Student: The target is a PucR family transcriptional regulator from Mycobacteriales, possibly a single domain: MPLVLVHAPDAARGLAEAVLGPVLELPGEDRDTLLETLDQWFDCGGSNTEVAQRLNYHRNTIHQRLRRIETLTGRRCADPKSAAELYIALRAIRLDS

The starting nanobody, numbered sequentially like the target, is: DVQLQASGGGSVQAGGSLRLSCVASQNISSFYGTGWYRQVPGSQRERVALIFARSLEYAGSVEGRFTISRDNAKNSIYLQMNNLKPEDSAVYYCRATRPRDYWGQGTQVTVSS

This is the structural model for those sequences.
């Protein structure tokens, strides 16, 4: 894992746009819904049931939102490399980076 | 180009309250991240509060005392600061992202013992 990405904020932003760009370009409510779902999915350790409980939705709704993220980004949440790319991109667009 | 105008700072005694405002020059709903940061001279800027998508986060030192909020109709984000302490004295900056970062110019908060 290259340490350069941690110390290169322009590269981190470029990764976020390459990975999450299709999500970020959605209308604001759709974008925020998908970003919230993805953020909570990582925070809940990949448990769709826990995300659904936390956000007060049916688990099928969470599944459909995650599938939409996968379709838009070309990354599968179940694939560890893809999930890592989604996570790094998500962290790059949060305000503590 | 997006501009953020921060205001509402000032001097108060410990235990007092202030409300910071940050007005965006463009539709605030277009930002998926908005937050407040603070900096004391000689220290790194620290995140105080964040709205990311719909999730709220606070630094542990301010949790229960500070509240971040957004008003899309007024293109504004706010920081309500209650039970202020001398260690809360700093320049407070608002930040917004989509995905480029934009920073306000800062507003000084001074809390005296």
């Amino acid at each position: 894992m290259p340490l350069v990405l941690v110390h290169a904020p322009d590269a981190a932003r470029g990764l976020a746009e390459a990975v999450l760009g299709p999500v970020l370009e959605l209308p604001g409510e759709d974008r925020d819904t998908l970003l919230e779902t993805l953020d909570q999915w990582f925070d809940c350790g990949g448990s769709n049931t826990e995300v659904a409980q936390r956000l007060n939705y049916h688990r099928n709704t969470i599944h459909q939102r995650l599938r939409r993220i996968e379709t838009l980004t070309g990354r599968r949440c179940a694939d560890p490399k893809s999930a890592a790319e989604l996570y790094i991109a998500l962290r790059a667009i949060r305000l503590d980076s | 180009d997006v501009q953020l105008q921060a205001s509402g700072g000032g001097s108060v005694q410990a235990g007092g309250s202030l409300r910071l405002s940050c007005v965006a020059s463009q539709n605030i709903s277009s930002f998926y991240g908005t937050g407040w940061y603070r900096q004391v001279p000689g220290s790194q800027r620290e995140r105080v509060a964040l709205i990311f998508a719909r999730s709220l986060e606070y630094a542990g030192s301010v949790e229960g005392r500070f509240t971040i909020s957004r008003d899309n109709a007024k293109n504004s984000i706010y920081l309500q600061m209650n039970n202020l302490k001398p260690e809360d004295s700093a320049v407070y900056y608002c930040r917004a992202t989509r995905p480029r970062d934009y920073w306000g110019q800062g507003t000084q908060v001074t809390v005296s013992s």

Tutor: Every structure and binding effect here is computed, with nothing measured.

Student: What does Phe31Thr + Tyr32Gly do in CDR1?

Tutor: It is expected to reduce affinity. The binder's Tyr32 lies against target Leu24, Arg31, Leu35 and Ile93, whereas glycine only grazes Ile93. Thr31 picks up Leu24 and Arg31, but probably cannot replace a ring covering that largely hydrophobic patch.

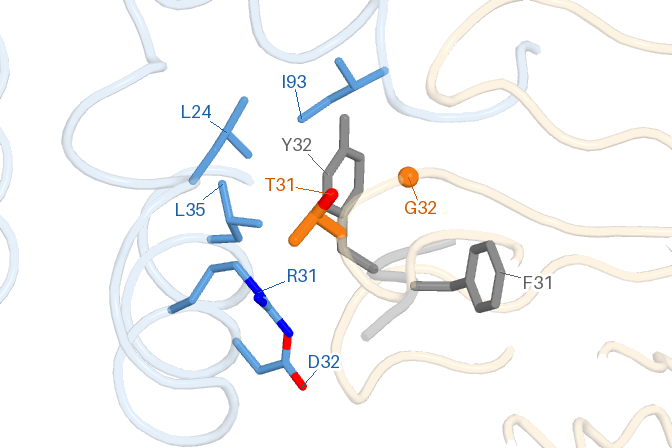
Tyr32Gly + Phe31Thr near target Leu24, Arg31, Leu35 and Ile93, with old side chains gray, new ones orange and target residues blue. Throughout, dashed lines are the polar contacts of just the one model drawn; some don't hold up in repeat predictions, and the text doesn't count them.

Student: And Arg95Val + Arg100Gln in CDR3?

Tutor: Predicted affinity is essentially unchanged, so the starting design stays the running best. Valine keeps the contact with target Leu95 but loses arginine's hydrogen bond to the target's Ser97 backbone. Binder Pro99 gains a backbone hydrogen bond to target Arg13, perhaps compensating.

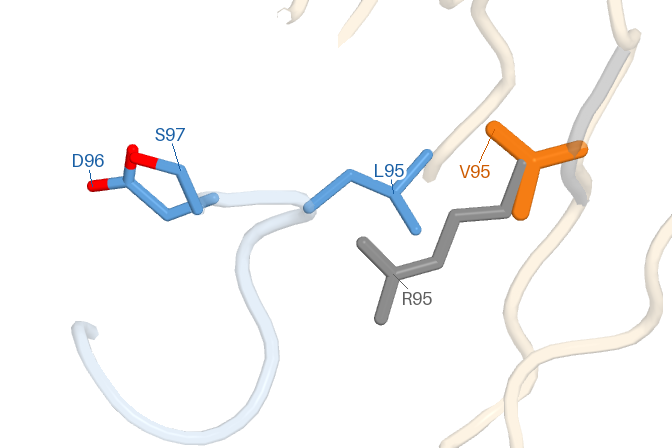
Arg95Val beside target Leu95, Asp96 and Ser97.

Student: What about Thr34Arg + Arg100Leu?

Tutor: Affinity is expected to fall. Before and after, binder position 34 just brushes target Leu95, and position 100 target Arg13, so the contacts don't explain it.

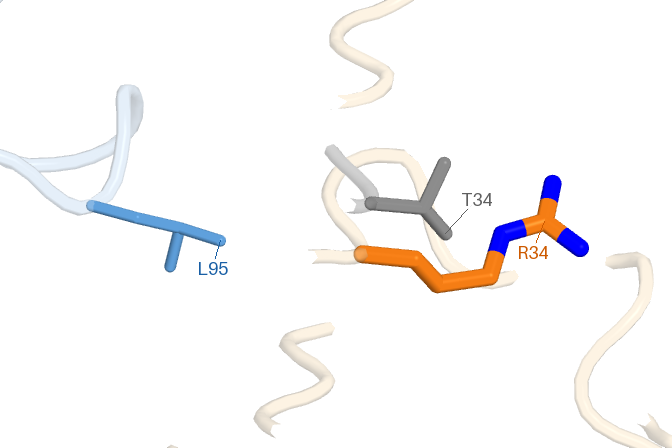
Thr34Arg near target Leu95.

Student: How does Ala53Leu + Glu57Phe fare in CDR2?

Tutor: This pair is expected to reduce affinity. Leucine adds target Leu35 to alanine's contacts with Asp32 and Glu36, but phenylalanine cannot keep Glu57's salt bridge to target Arg94. The lost charge pair may outweigh the extra packing.

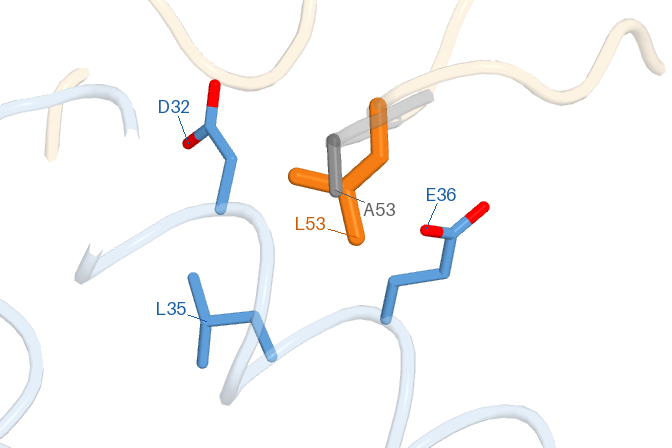
Ala53Leu among target Asp32, Leu35 and Glu36.

Student: What happens with Tyr32Phe + Phe52Tyr?

Tutor: A large drop in affinity is expected, and no reliable complex emerges. One ring loses a hydroxyl and the other gains one. The binder's Phe52 sits against target Asp39, Leu90, Ile93 and Arg94, where an added hydroxyl may fit badly, though either change could be responsible.

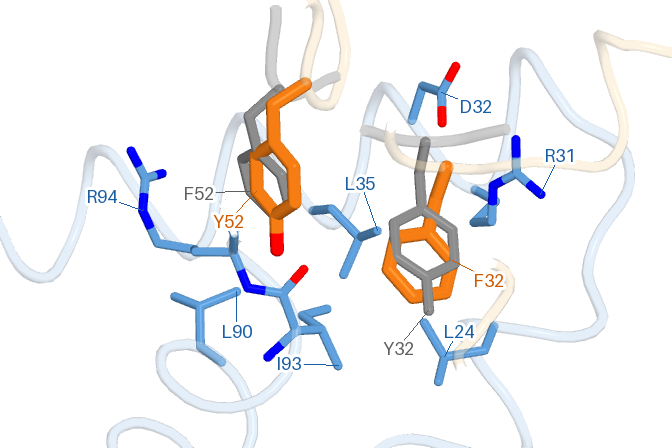
Tyr32Phe + Phe52Tyr with target Leu24, Leu35, Leu90, Ile93 and Arg94.

Student: And Ser30Arg + Asp101Asn?

Tutor: This is expected to enhance affinity, and it becomes the running best. Binder position 30 keeps its backbone hydrogen bond to target Arg31. Asn101 hydrogen-bonds to target Asp96, which aspartate would tend to repel. Binder Arg47 gives up its Asp96 salt bridge and bonds to the backbone of target Arg94, while binder Ser55 also bonds to Arg94 and Leu50 moves from target Leu95 to Ser97. Removing the negative charge may help, but neither change appears alone.

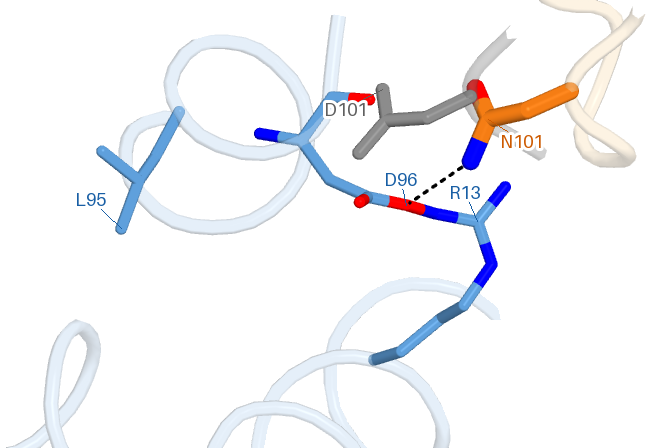
Asp101Asn near target Arg13, Leu95 and Asp96.

Student: From there, what does Arg30Ile + Asn101Gly do?

Tutor: It is expected to enhance affinity further, and both changes carry forward as the running best. Ile30 keeps the bond to target Arg31, which needs only backbone, while Gly101 has no lasting target contact. Asparagine's hydrogen bond therefore seems dispensable. The contacts don't explain the gain, though removing a positive charge near Arg31 could contribute.

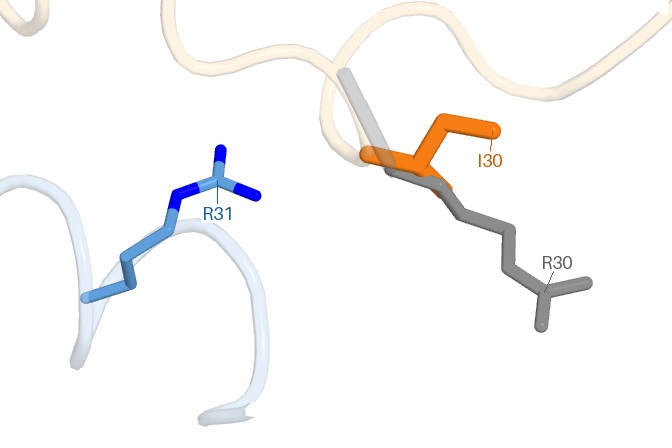
Arg30Ile beside target Arg31.

Student: What about Phe52Tyr + Ser55Asn?

Tutor: The pair is expected to reduce affinity sharply. Tyrosine keeps target Arg94 but loses phenylalanine's packing on Leu90 and Ile93, and position 55 switches its hydrogen bond from target Arg94 to Asp39. A more polar ring seems ill suited to those aliphatic residues.

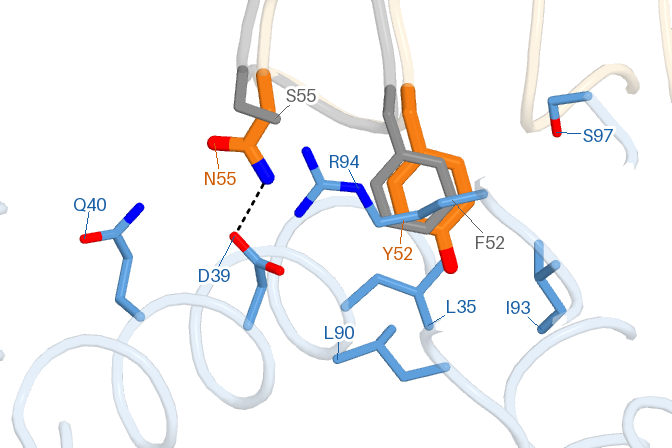
Phe52Tyr + Ser55Asn near target Asp39, Leu90, Ile93 and Arg94.

Student: And Tyr32Phe + Phe52Leu?

Tutor: Expected affinity falls steeply, with no dependable binding mode. Both residues stay hydrophobic, so that alone appears insufficient. The binder may need Tyr32's hydroxyl, Phe52's flat ring against target Leu90 and Ile93, or both.

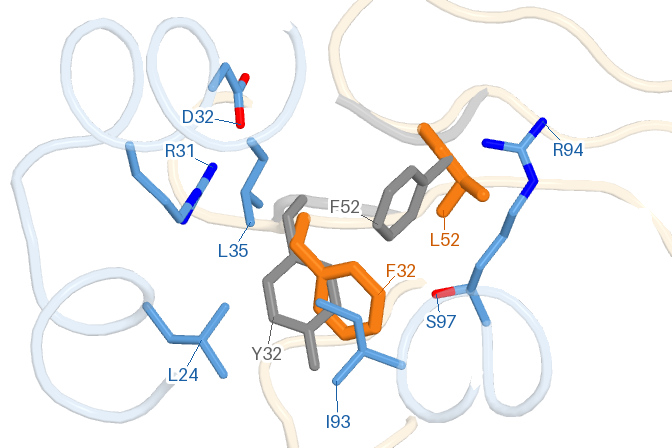
Tyr32Phe + Phe52Leu overlaid on the running best's pose, near target Leu35, Ile93 and Arg94.

Student: How does Leu56Pro + Thr97Asp turn out?

Tutor: It is expected to reduce affinity greatly. Binder position 56 has no stable target contact either way, though proline could distort CDR2. The new aspartate sits near target Asp96, where like charges may repel. Binder Arg47 and Leu50 both lose target Ser97.

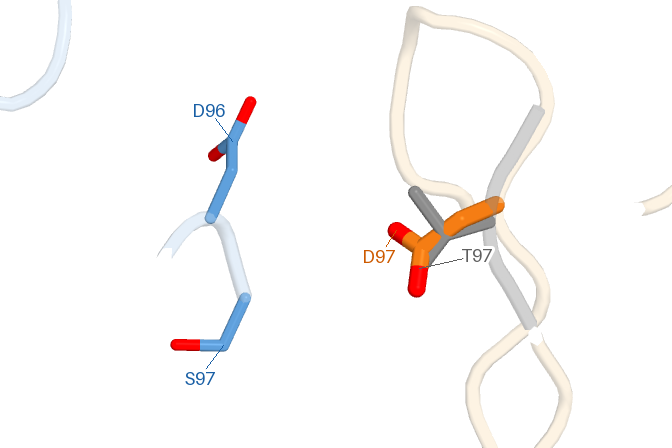
Thr97Asp near target Asp96 and Ser97.

Student: What does Ala53Leu + Pro99Ser give?

Tutor: Lower affinity is expected. Leu53 again reaches target Leu35, but binder Tyr32 loses that residue, suggesting competition for space. Serine only skims target Glu17, where proline rests firmly.

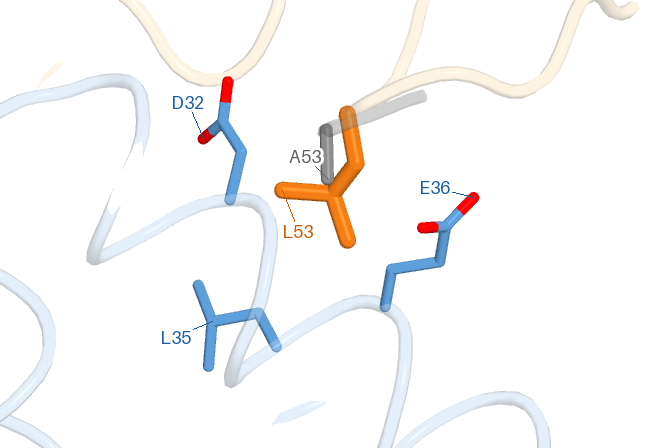
Ala53Leu beside target Asp32, Leu35 and Glu36.

Student: And Ala53Leu + Thr97Asp?

Tutor: This variant is expected to reduce affinity severely, and its placement on the target is uncertain. It may combine crowding around alanine's neighbour, target Asp32, with repulsion near target Asp96.

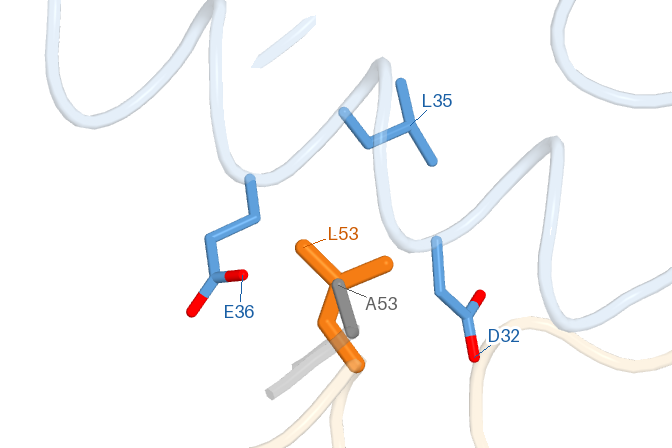
Ala53Leu with target Asp32, Leu35 and Glu36.

Student: What about Tyr32Asp + Leu56Trp?

Tutor: A large loss of affinity is expected. Aspartate retains target Arg31 but gives up Leu24, Leu35 and Ile93, and tryptophan, like the leucine before it, finds no lasting contact. A short, charged side chain is probably a poor cover for that greasy patch.

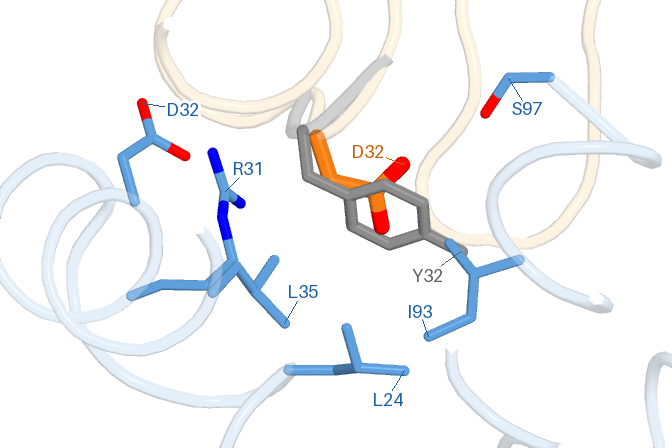
Tyr32Asp near target Leu24, Arg31, Leu35 and Ile93.

Student: How about Leu50Asp + Pro99Thr?

Tutor: Together they are expected to reduce affinity substantially. Aspartate loses leucine's contact with target Ser97, and threonine trades proline's packing on target Glu17 for glancing contacts. Binder Arg47 and Ser55 each lose a hydrogen bond too, suggesting that the disturbance spreads.

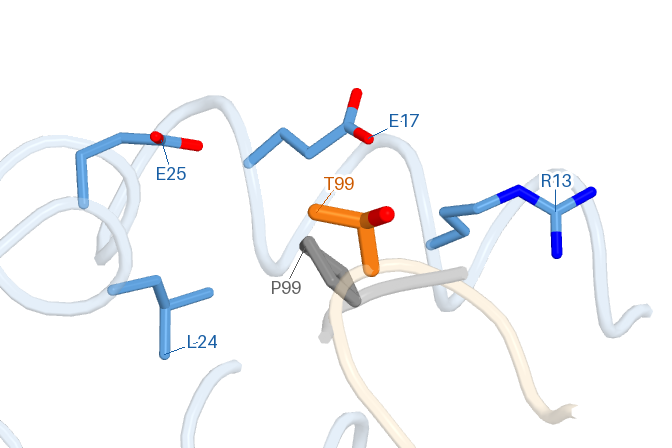
Pro99Thr near target Arg13, Glu17, Leu24 and Glu25.

Student: And Phe52Tyr + Glu57Gln?

Tutor: Affinity is expected to decline. Tyrosine again loses target Leu90, though it keeps Ile93 and Arg94. Neutral glutamine cannot form the salt bridge to Arg94, and binder Ser55 loses its bond there too, so a looser hold on that arginine may contribute.

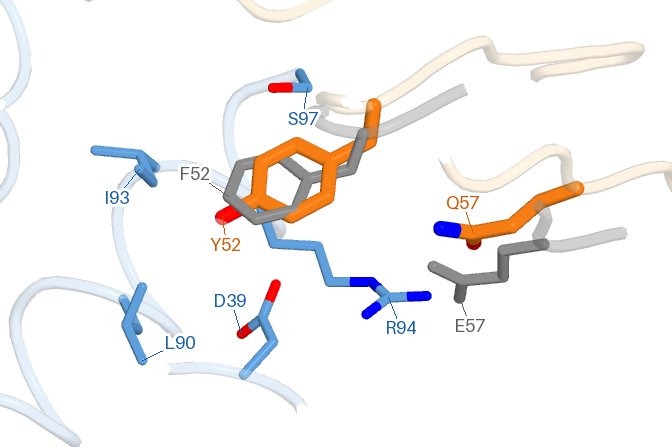
Phe52Tyr + Glu57Gln near target Leu90, Ile93 and Arg94.

Student: What does Phe31Thr + Leu50Ile do?

Tutor: It is expected to reduce affinity markedly, leaving no trustworthy pose. In the running best, Phe31 bonds through its backbone to target Arg31, and Leu50 rests on target Ser97. Both replacements branch close to the backbone, which might disturb these arrangements.

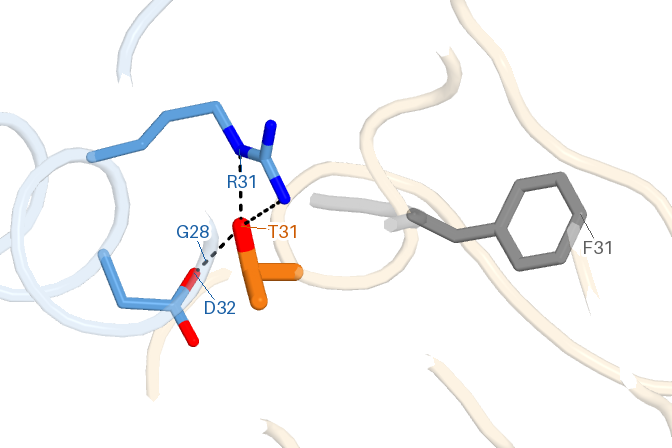
Phe31Thr near target Gly28, Arg31 and Asp32.

Student: And Phe31Tyr + Leu50Pro?

Tutor: Expected affinity is far lower, and the complex cannot be modelled with confidence. Tyrosine adds only a hydroxyl, whereas proline removes a backbone hydrogen-bond donor and could deform the strand facing target Ser97. Their effects can't be separated.

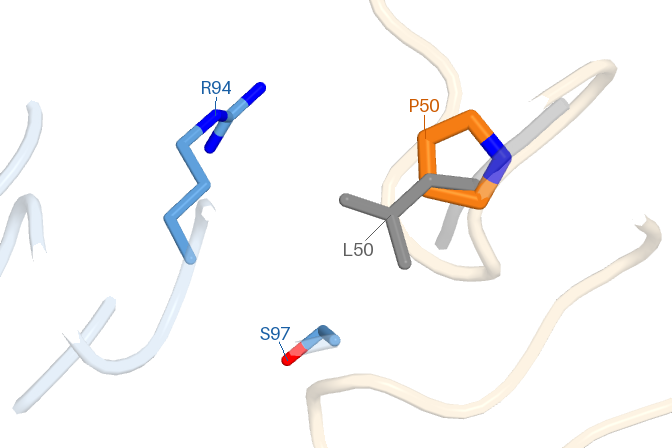
Leu50Pro overlaid on the running best's pose, near target Arg94 and Ser97.

Student: What about Phe52Gln + Arg95Ser?

Tutor: This is expected to reduce affinity heavily, with no convincing pose. Glutamine replaces the ring that covers target Leu90 and Ile93. In the running best, binder Arg95 forms a salt bridge with target Asp96 and bonds to the Asp96 and Ser97 backbone, probably beyond serine's reach. Arginine's earlier replacement is roughly neutral, which casts suspicion on position 52, but that involves a different background and partner change.

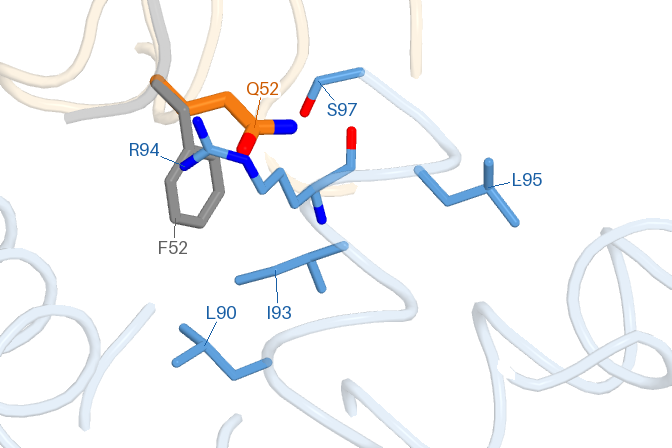
Phe52Gln overlaid on the running best's pose, near target Leu90, Ile93 and Arg94.

Student: And Gly33Leu + Ala53Leu?

Tutor: A steep fall in affinity is expected. The binder shifts, with Leu33 just grazing target Ile93 and Arg94. Leu53 reaches target Leu35 as binder Tyr32 loses it, and binder Arg47 loses its bonds to the target's Arg94 and Leu95 backbone. The added bulk plausibly pushes the binder out of place.

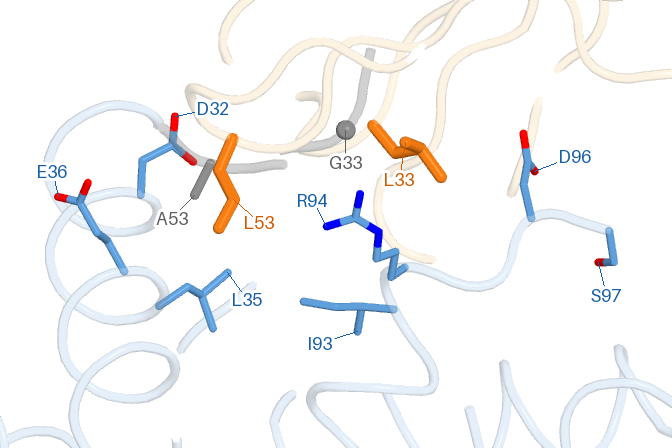
Ala53Leu + Gly33Leu near target Asp32, Leu35, Ile93 and Arg94.

Student: Which design is best overall?

Tutor: The one with Ser30Ile + Asp101Gly relative to the start, which has a confidently modelled interface and is expected to enhance affinity greatly: DVQLQASGGGSVQAGGSLRLSCVASQNISIFYGTGWYRQVPGSQRERVALIFARSLEYAGSVEGRFTISRDNAKNSIYLQMNNLKPEDSAVYYCRATRPRGYWGQGTQVTVSS

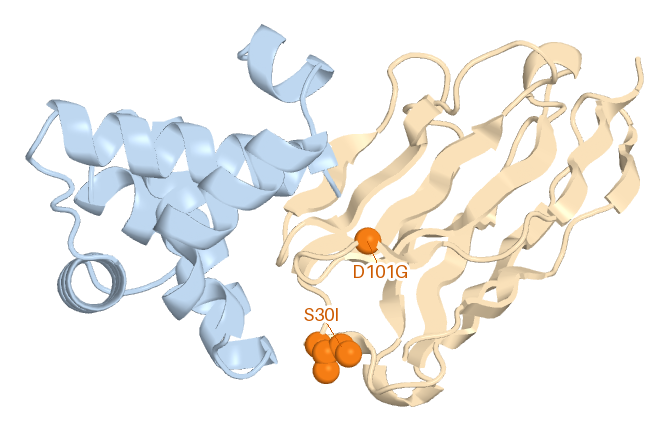
The whole final complex, with the target pale blue, the binder pale orange and side chains differing from the start as orange spheres.

Student: So what does this target want from a binder?

Tutor: The predictions favor two aromatic anchors: Tyr32 on target Leu24, Arg31, Leu35 and Ile93, and Phe52 on target Leu90, Ile93 and Arg94. Around them, the best design has complementary charges, with binder Glu57 meeting target Arg94, binder Arg54 meeting target Glu29 and Glu36, and binder Arg95 meeting target Asp96, although Arg54 is never varied. The backbone of binder residues 29 to 31 holds target Arg31. Binder Ser55 bonds to Arg94, Arg47 and Leu50 engage the target's C-terminal end, and Pro99 rests on target Glu17.

They also favor isoleucine at binder position 30 together with glycine at 101, and small residues at 33 and 53. They disfavor replacing either aromatic anchor, even conservatively, altering Leu50 or Pro99, removing Glu57's charge, or placing aspartate near target Asp96. Since every variant pairs two changes, each preference for a single position remains an inference.